The surface that the binder covered was a largely helical patch on a tetratricopeptide repeat-containing protein from Alicyclobacillus macrosporangiidus. Neighbouring helices and a short loop presented a mixture of aromatic, aliphatic, polar and charged side chains. The binder was a nanobody of 124 residues, numbered here sequentially along its chain rather than by an antibody convention. All structures and effects on binding were computed, not measured, and may be mistaken.

Target sequence: MAKAYLNKGLSKRANEILDQITAPAGVNDAMELALLYKRAGDMQKAHNVFASNYDVLMNDPNPTRQAWCWMDLANTLIWLRAPDSDIRRAFEKAIELLPSEPRFKDVYARWQGRAQRNNRKT

Starting nanobody sequence: QVQLQESGGGLVQAGGSLKLSCTASGLTLSLIGMGWFRQIARKKREFVASIRTYNGKTNYLDSVKGRFIISRDDAKNTLYLQMNSLKPEDTAVYYCAALTIPGRPDDEEEYSYWGQGTQVTVSS

Modelled complex:
């Protein structure tokens, strides 16, 4: 139901439907819920999914799933304008867990370049 | 911008008690946890206690276990530290801190937001 509204660009309706979902059953359901909130434009609620399911998400024994969870968190933190130190730590955790994924290093490097330019302008 | 404000510090006799408070304001991120650190004169800042926001799990410095009780009022976004059986060596500036991403609760480098501190002085 929520996906259908997102496919039509009805983000407010999708967000309202997502709010009716009870706690996700596991890591995959939590990651999907966070992704759907991000598609609905609600980065704060996407972050709340990570915060509410912290132990389940961060203690997943699968290092690939955990690494992508850290990467999703980093992207969410960027959109919320979290402190640079939080964003950096999330990227570094993802890279540490899955160093074979070139996309993590590429996105991290691009973010680092933007962060350095912003610091010089202030 | 998240701001943390400590209160409740002061002068107390050895064996006495104090309750520290820390109120969080300006929250744009969900907090994963909160903690207390202290700066004893001429020493590095050290971990005292932490509490996980969503399940209430606590962690304590060994030397304060059984004497200090950390707690949180979610409705008020307020963190507390009940300090009992205070000793002169507990004299320090006490800092409230907040954790916004997963991290070790006893590692000060993991915490993103810090209060300005409140002085606790325990006289002999």
């Amino acid at each position: 139901m929520a996906k259908a509204y997102l496919n039509k660009g009805l983000s407010k309706r999708a967000n309202e439907i997502l709010d009716q979902i009870t706690a996700p059953a596991g890591v995959n359901d939590a990651m999907e819920l966070a992704l759907l909130y991000k598609r609905a434009g609600d980065m704060q609620k996407a972050h709340n999914v990570f915060a509410s399911n912290y132990d389940v998400l961060m203690n997943d024994p699968n290092p690939t799933r955990q690494a992508w969870c850290w990467m999703d968190l980093a992207n969410t933190l960027i959109w919320l304008r979290a402190p640079d130190s939080d964003i950096r730590r999330a990227f570094e955790k993802a890279i540490e867990l899955l160093p074979s994924e070139p996309r993590f290093k590429d996105v991290y490097a691009r973010w680092q370049g933007r962060a350095q330019r912003n610091n010089r302008k202030t | 911008q998240v701001q943390l404000q400590e209160s409740g510090g002061g002068l107390v006799q050895a064996g006495g008690s104090l309750k520290l408070s820390c109120t969080a304001s300006g929250l744009t991120l969900s907090l994963i946890g909160m903690g207390w650190f202290r700066q004893i004169a001429r020493k590095k800042r050290e971990f005292v206690a932490s509490i996980r926001t969503y399940n209430g799990k606590t962690n304590y410095l060994d030397s304060v276990k059984g004497r200090f009780i950390i707690s949180r009022d979610d409705a008020k976004n307020t963190l507390y530290l009940q300090m009992n059986s205070l000793k002169p060596e507990d004299t320090a500036v006490y800092y409230c801190a907040a954790l916004t991403i997963p991290g070790r609760p006893d590692d000060e480098e993991e915490y993103s937001y810090w209060g300005q501190g409140t002085q606790v002085t325990v006289s002999s």

The starting design could not be placed reliably on the target. Each variant was made from the best design so far and compared with it, and every substitution was in the nanobody.

The first variant, Arg52Met + Thr100Arg + Ser112Thr, scored below the starting design. It removed a positive charge from CDR2, added one to CDR3 and put a branched side chain at position 112. Its placement was also uncertain, and no single substitution could be blamed.

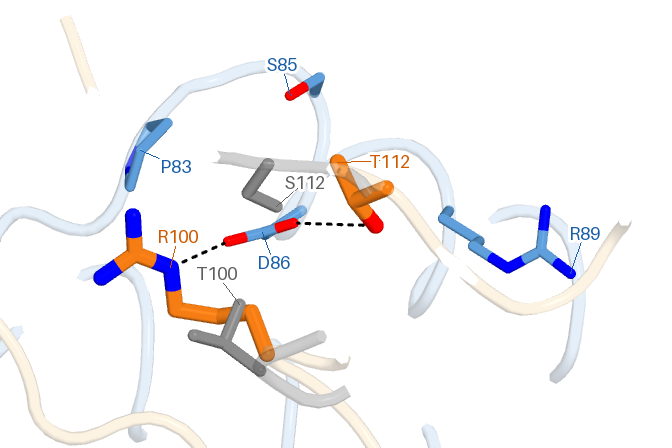
Thr100Arg and Ser112Thr with target Pro83, Ser85, Asp86 and Arg89, showing old side chains in gray, new ones in orange and target residues in blue. These views use one predicted model apiece and draw its polar contacts as dashes; only those that persist from model to model count as bonds in the text.

Gly103Leu, in CDR3, was expected to be a weaker binder. Leucine adds hydrophobic bulk and restricts a backbone that glycine leaves flexible, but there were no dependable contacts to show whether either mattered.

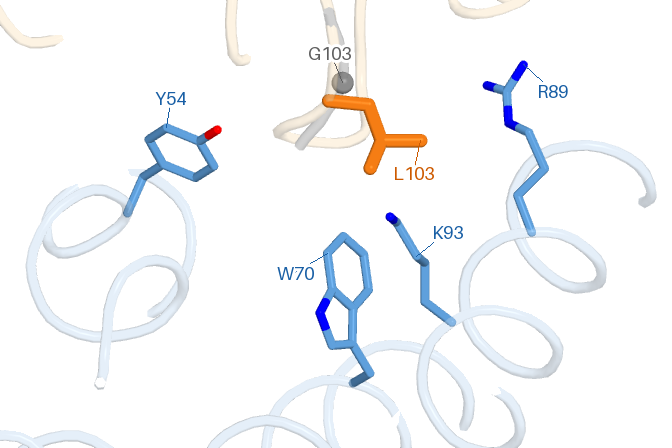
Gly103Leu with target Tyr54, Trp70, Arg89 and Lys93.

Gly103Asp also scored below the starting design, and its position remained unsettled. Neither a hydrophobic nor an acidic replacement had helped, which suggested that the loop might prefer glycine here.

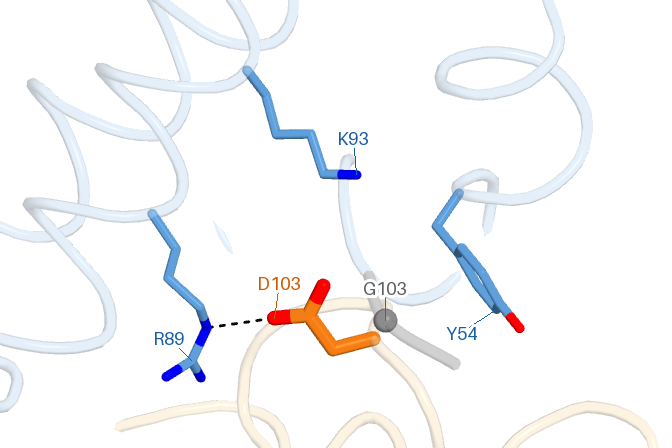
Gly103Asp with target Tyr54, Arg89 and Lys93.

With Ile101Asp, the nanobody was predicted to bind more weakly. A hydrophobic CDR3 side chain became a carboxylate, which is costly to bury, although the model was too uncertain to establish that as the cause.

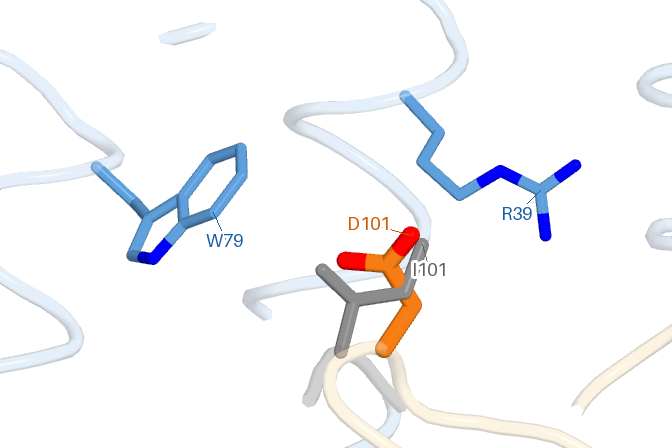
Ile101Asp with target Arg39 and Trp79, the earlier binder laid onto the variant's pose.

Pro102Leu scored lower than the starting design. It kept this CDR3 position nonpolar while removing the ring that constrains proline's backbone. No trustworthy interface emerged to explain the result.

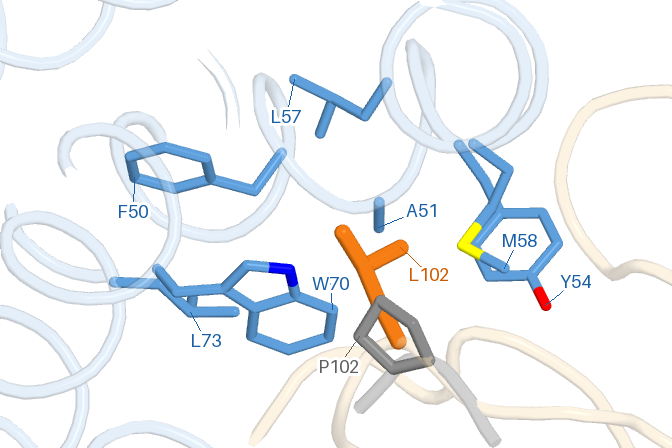
Pro102Leu with target Tyr54, Leu57, Met58, Trp70 and Leu73.

Pro102Ile was likewise expected to be a weaker binder, again without a settled placement. Hydrophobicity alone, whichever way the side chain branched, seemed insufficient to replace proline in this background.

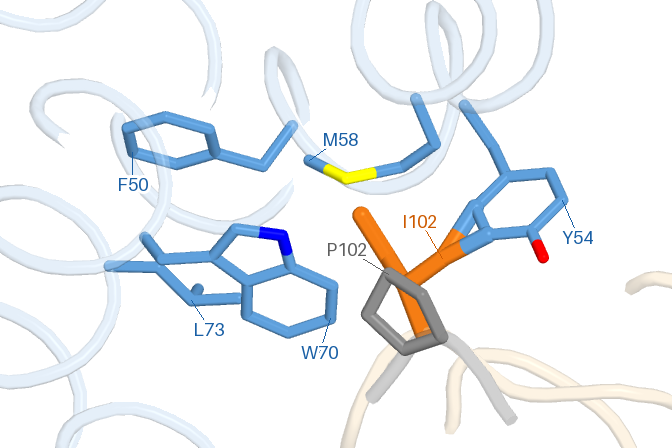
Pro102Ile with target Phe50, Tyr54, Met58, Trp70 and Leu73.

Leu29Tyr + Tyr54Trp + Gly103Arg scored below the starting design. Each CDR received a larger side chain, and the individual effects could not be separated in a complex whose arrangement stayed doubtful.

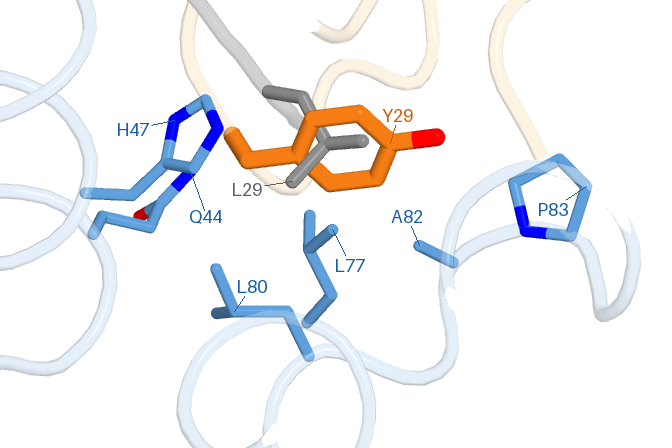
Leu29Tyr with target Gln44, His47, Leu77, Leu80, Ala82 and Pro83.

Thr100Leu scored about level with the starting design and was not kept. Exchanging a small hydroxyl-bearing residue in CDR3 for a larger nonpolar one left the nanobody's position unresolved.

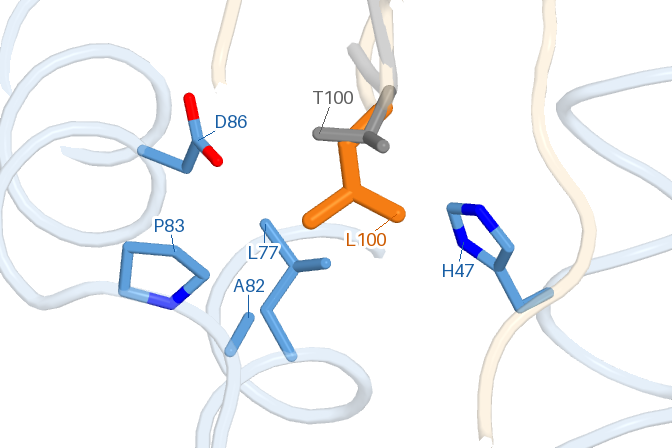
Thr100Leu with target His47, Leu77, Ala82, Pro83 and Asp86.

A weaker binder was predicted for Ser112Lys. This put a long, positively charged side chain late in CDR3, but no reliable contacts were available to account for the decline.

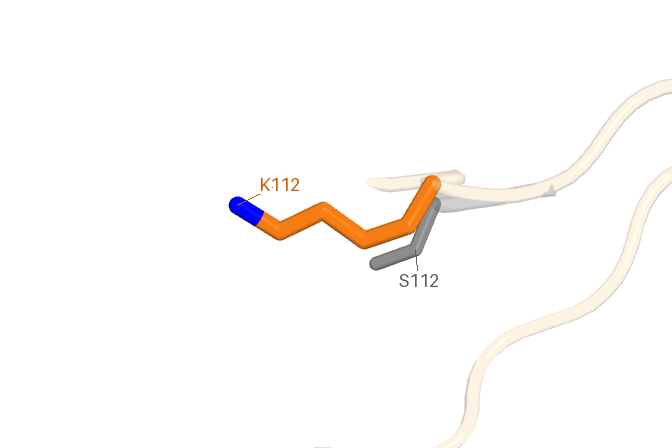
Ser112Lys, with the earlier binder laid onto the variant's pose and no target residue near enough to be drawn.

Leu99Lys + Thr100Ser + Gly103Arg scored below the starting design. CDR3 gained two positive charges and lost a methyl group at position 100, still with no clear docking arrangement. The effect of serine could not be distinguished from that of the charges.

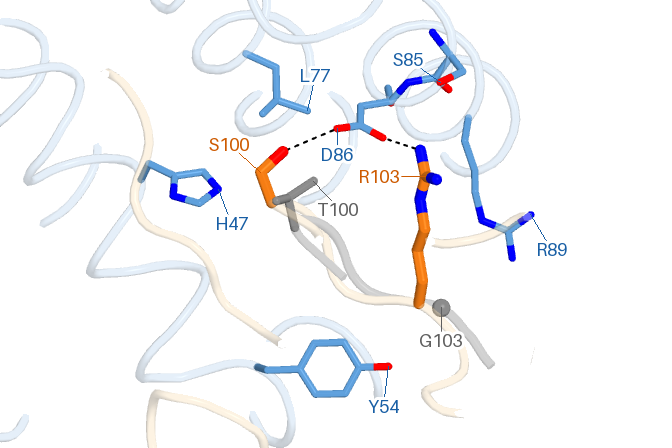
Thr100Ser and Gly103Arg with target His47, Tyr54, Leu77, Ser85, Asp86 and Arg89.

Thr100Gly scored above the starting design and became the best design so far. The nanobody now had a credible position on the target, although Gly100 itself only grazed target His47 and Asp86. Nearby, nanobody Pro102 lay against target Tyr54, Met58, Trp70 and Leu73, and the backbone of nanobody Gly103 formed a hydrogen bond with target Tyr54. Since leucine at position 100 had been neutral, relief of crowding was an incomplete explanation. Glycine's backbone freedom may instead have let CDR3 settle against the helices.

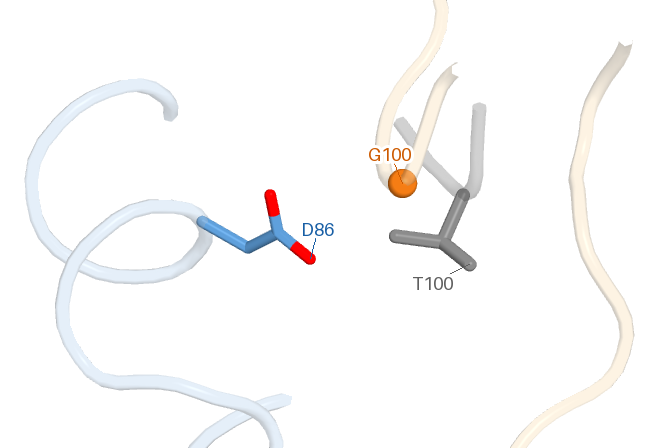
Thr100Gly with target Asp86.

Pro102Met, made on the Gly100 design, was expected to be a much weaker binder. Proline had rested on the hydrophobic patch around target Trp70, whereas the methionine variant could no longer be located with confidence. Methionine suits such a surface chemically, so the loss may have reflected this design's reliance on proline to shape the loop.

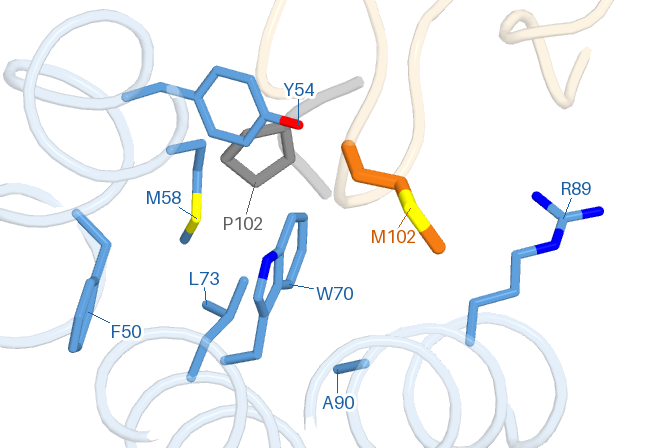
Pro102Met with target Phe50, Tyr54, Met58, Trp70 and Leu73.

Pro102Phe scored far below the best design so far. An aromatic ring might in principle have complemented target Tyr54 and Trp70, but proline's packing gave way to an uncertain placement. Again, a larger nonpolar residue did not stand in for proline in this setting.

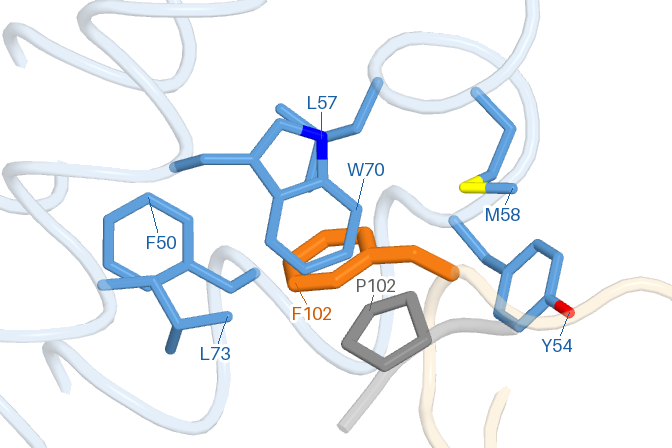
Pro102Phe with target Tyr54, Leu57, Met58, Trp70 and Leu73, the variant laid onto the earlier design's pose.

Leu29Ser + Pro102Gln + Gly103Ser was predicted to be a far weaker binder. Beforehand, nanobody Leu29 had leaned on target Leu80 and Ala82, Pro102 had covered the hydrophobic patch, and the Gly103 backbone had bonded to target Tyr54. With all three made polar, no dependable interface remained. Glutamine was plausibly a poor match for the patch, but its contribution was not isolated.

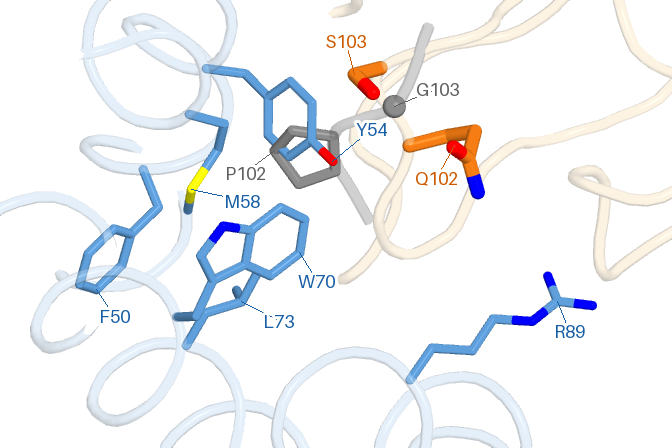
Pro102Gln and Gly103Ser with target Phe50, Tyr54, Met58, Trp70, Leu73 and Arg89.

Leu29Asn scored far above the Gly100 design and replaced it as the best design so far. This CDR1 residue gave up its packing against target Leu80 and Ala82 and formed hydrogen bonds to target Gln44 through its backbone and side chain. Other contacts appeared with it. Nanobody Leu27 met target Pro83, the backbone of nanobody Ser30 bonded to target His47, and nanobody Tyr54 bonded to target Gln44. The small amide therefore seemed to help CDR1 as a whole seat against the polar part of the helix. Serine and tyrosine had been tried here only alongside other substitutions, so the need for asparagine in particular remained open.

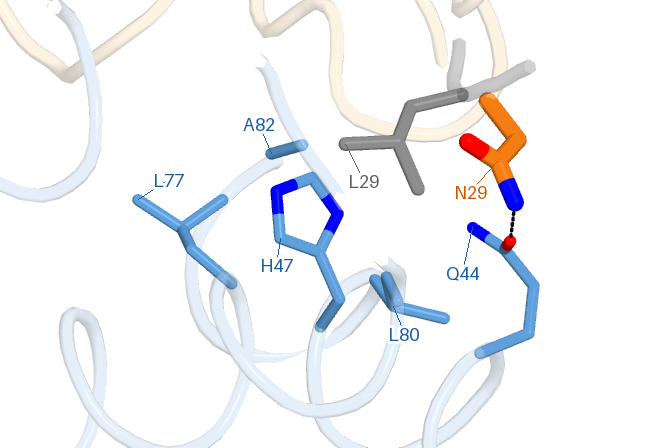
Leu29Asn with target Gln44, His47, Leu77, Leu80 and Ala82.

Tyr54Gly + Pro102Met + Glu110Gln was expected to be a stronger binder than the Asn29 design, and all three substitutions were carried forward. In CDR2, nanobody Tyr54 had bonded to target Gln44 and rested on target Asn48 and Ala51, while glycine merely brushed target Asn48, Ala51 and Ser52. Met102 retained proline's contacts with target Tyr54, Met58, Trp70 and Leu73 and also reached target Leu57. Gln110 shed a negative charge but kept the backbone hydrogen bond to target Arg89. In CDR1, Ser30 gained packing against target Ala82 and Ile32 against target His47 and Phe50, while the Asn29 side chain lost its bond to target Gln44.

Methionine at position 102 had scored far lower earlier, so its effect apparently depended on context. A better seated CDR1, or the room left by the nanobody's tyrosine, may have allowed it to fit. No one of the three substitutions could be credited with the gain.

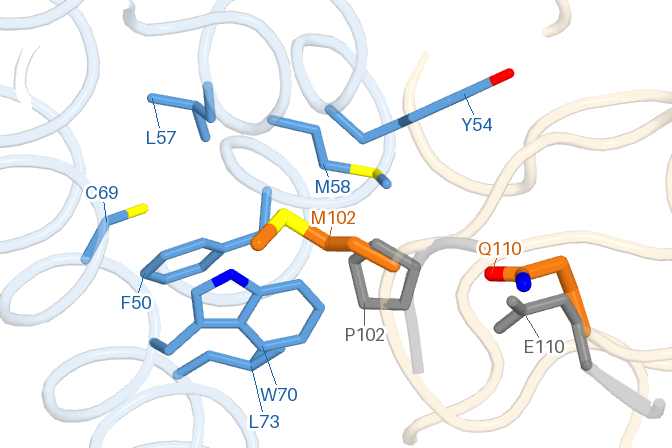
Pro102Met and Glu110Gln with target Phe50, Tyr54, Leu57, Met58, Cys69, Trp70 and Leu73.

Leu31Phe scored far below the best design so far. In CDR1, leucine had made only glancing contact with target His47. Phenylalanine lay against target Pro83, as nanobody Tyr113 now did too, but nanobody Ile32 lost its packing against target Phe50. The larger ring may have shifted CDR1 away from the helix, at a cost that the new contacts did not repay.

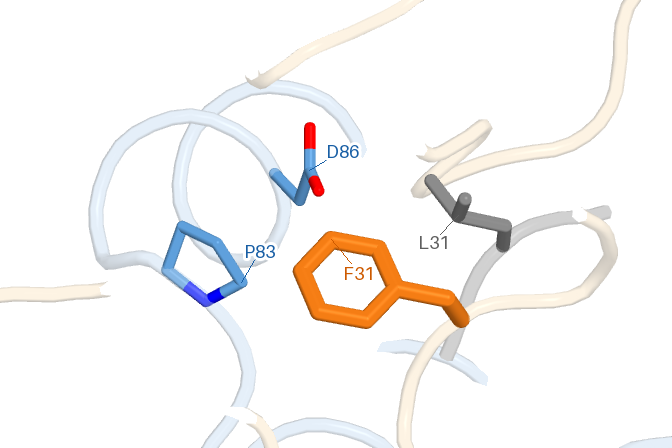
Leu31Phe with target Pro83 and Asp86.

The best design overall carried Leu29Asn + Tyr54Gly + Thr100Gly + Pro102Met + Glu110Gln. It scored far above the starting design, and its interface was modelled with confidence.

Final nanobody sequence: QVQLQESGGGLVQAGGSLKLSCTASGLTNSLIGMGWFRQIARKKREFVASIRTGNGKTNYLDSVKGRFIISRDDAKNTLYLQMNSLKPEDTAVYYCAALGIMGRPDDEEQYSYWGQGTQVTVSS

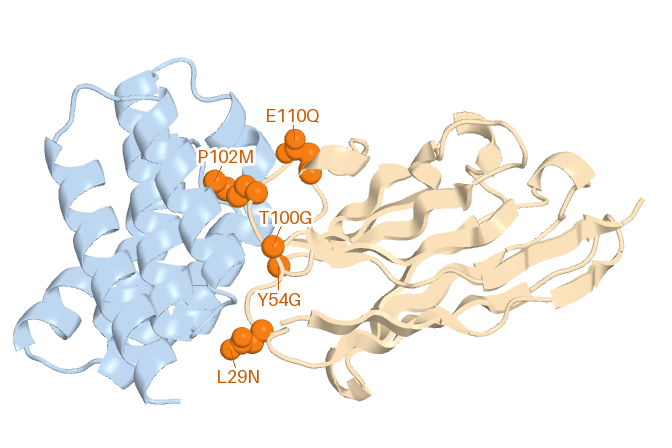
The whole final complex, with the target in pale blue, the binder in pale orange and side chains that differ from the start as orange spheres.

On this target, the predictions favored nonpolar CDR3 side chains over the hydrophobic patch, with polar contacts around it. Nanobody Met102 covered target Tyr54, Leu57, Met58, Trp70 and Leu73, supported by Ile101 against target Trp70, Asp86 and Arg89 and by Pro105 against target Tyr54. Glycine was preferred at nanobody positions 100 and 103. Further along CDR3, the Gln110 backbone and the small Ser112 side chain formed hydrogen bonds with target Arg89, and Tyr113 bonded to target Asp86.

In CDR1, the predictions favored a small amide at position 29, with the backbones of Asn29 and Ser30 bonding to target Gln44 and His47. Aliphatic side chains flanked them, Leu27 on target Pro83 and Ile32 on target His47, Phe50 and Ala51. In CDR2, Arg52 formed a salt bridge with target Asp55, and both Arg52 and nanobody Asn55 bonded to the backbone of target Ser52, while position 54 needed no large side chain in the final combination.

The predictions disfavored phenylalanine at nanobody position 31 and, as tested in the starting design, aspartate at 101, lysine at 112, and leucine or aspartate at 103. They also disfavored replacing Pro102 on its own, since methionine scored well there only in the company of other substitutions.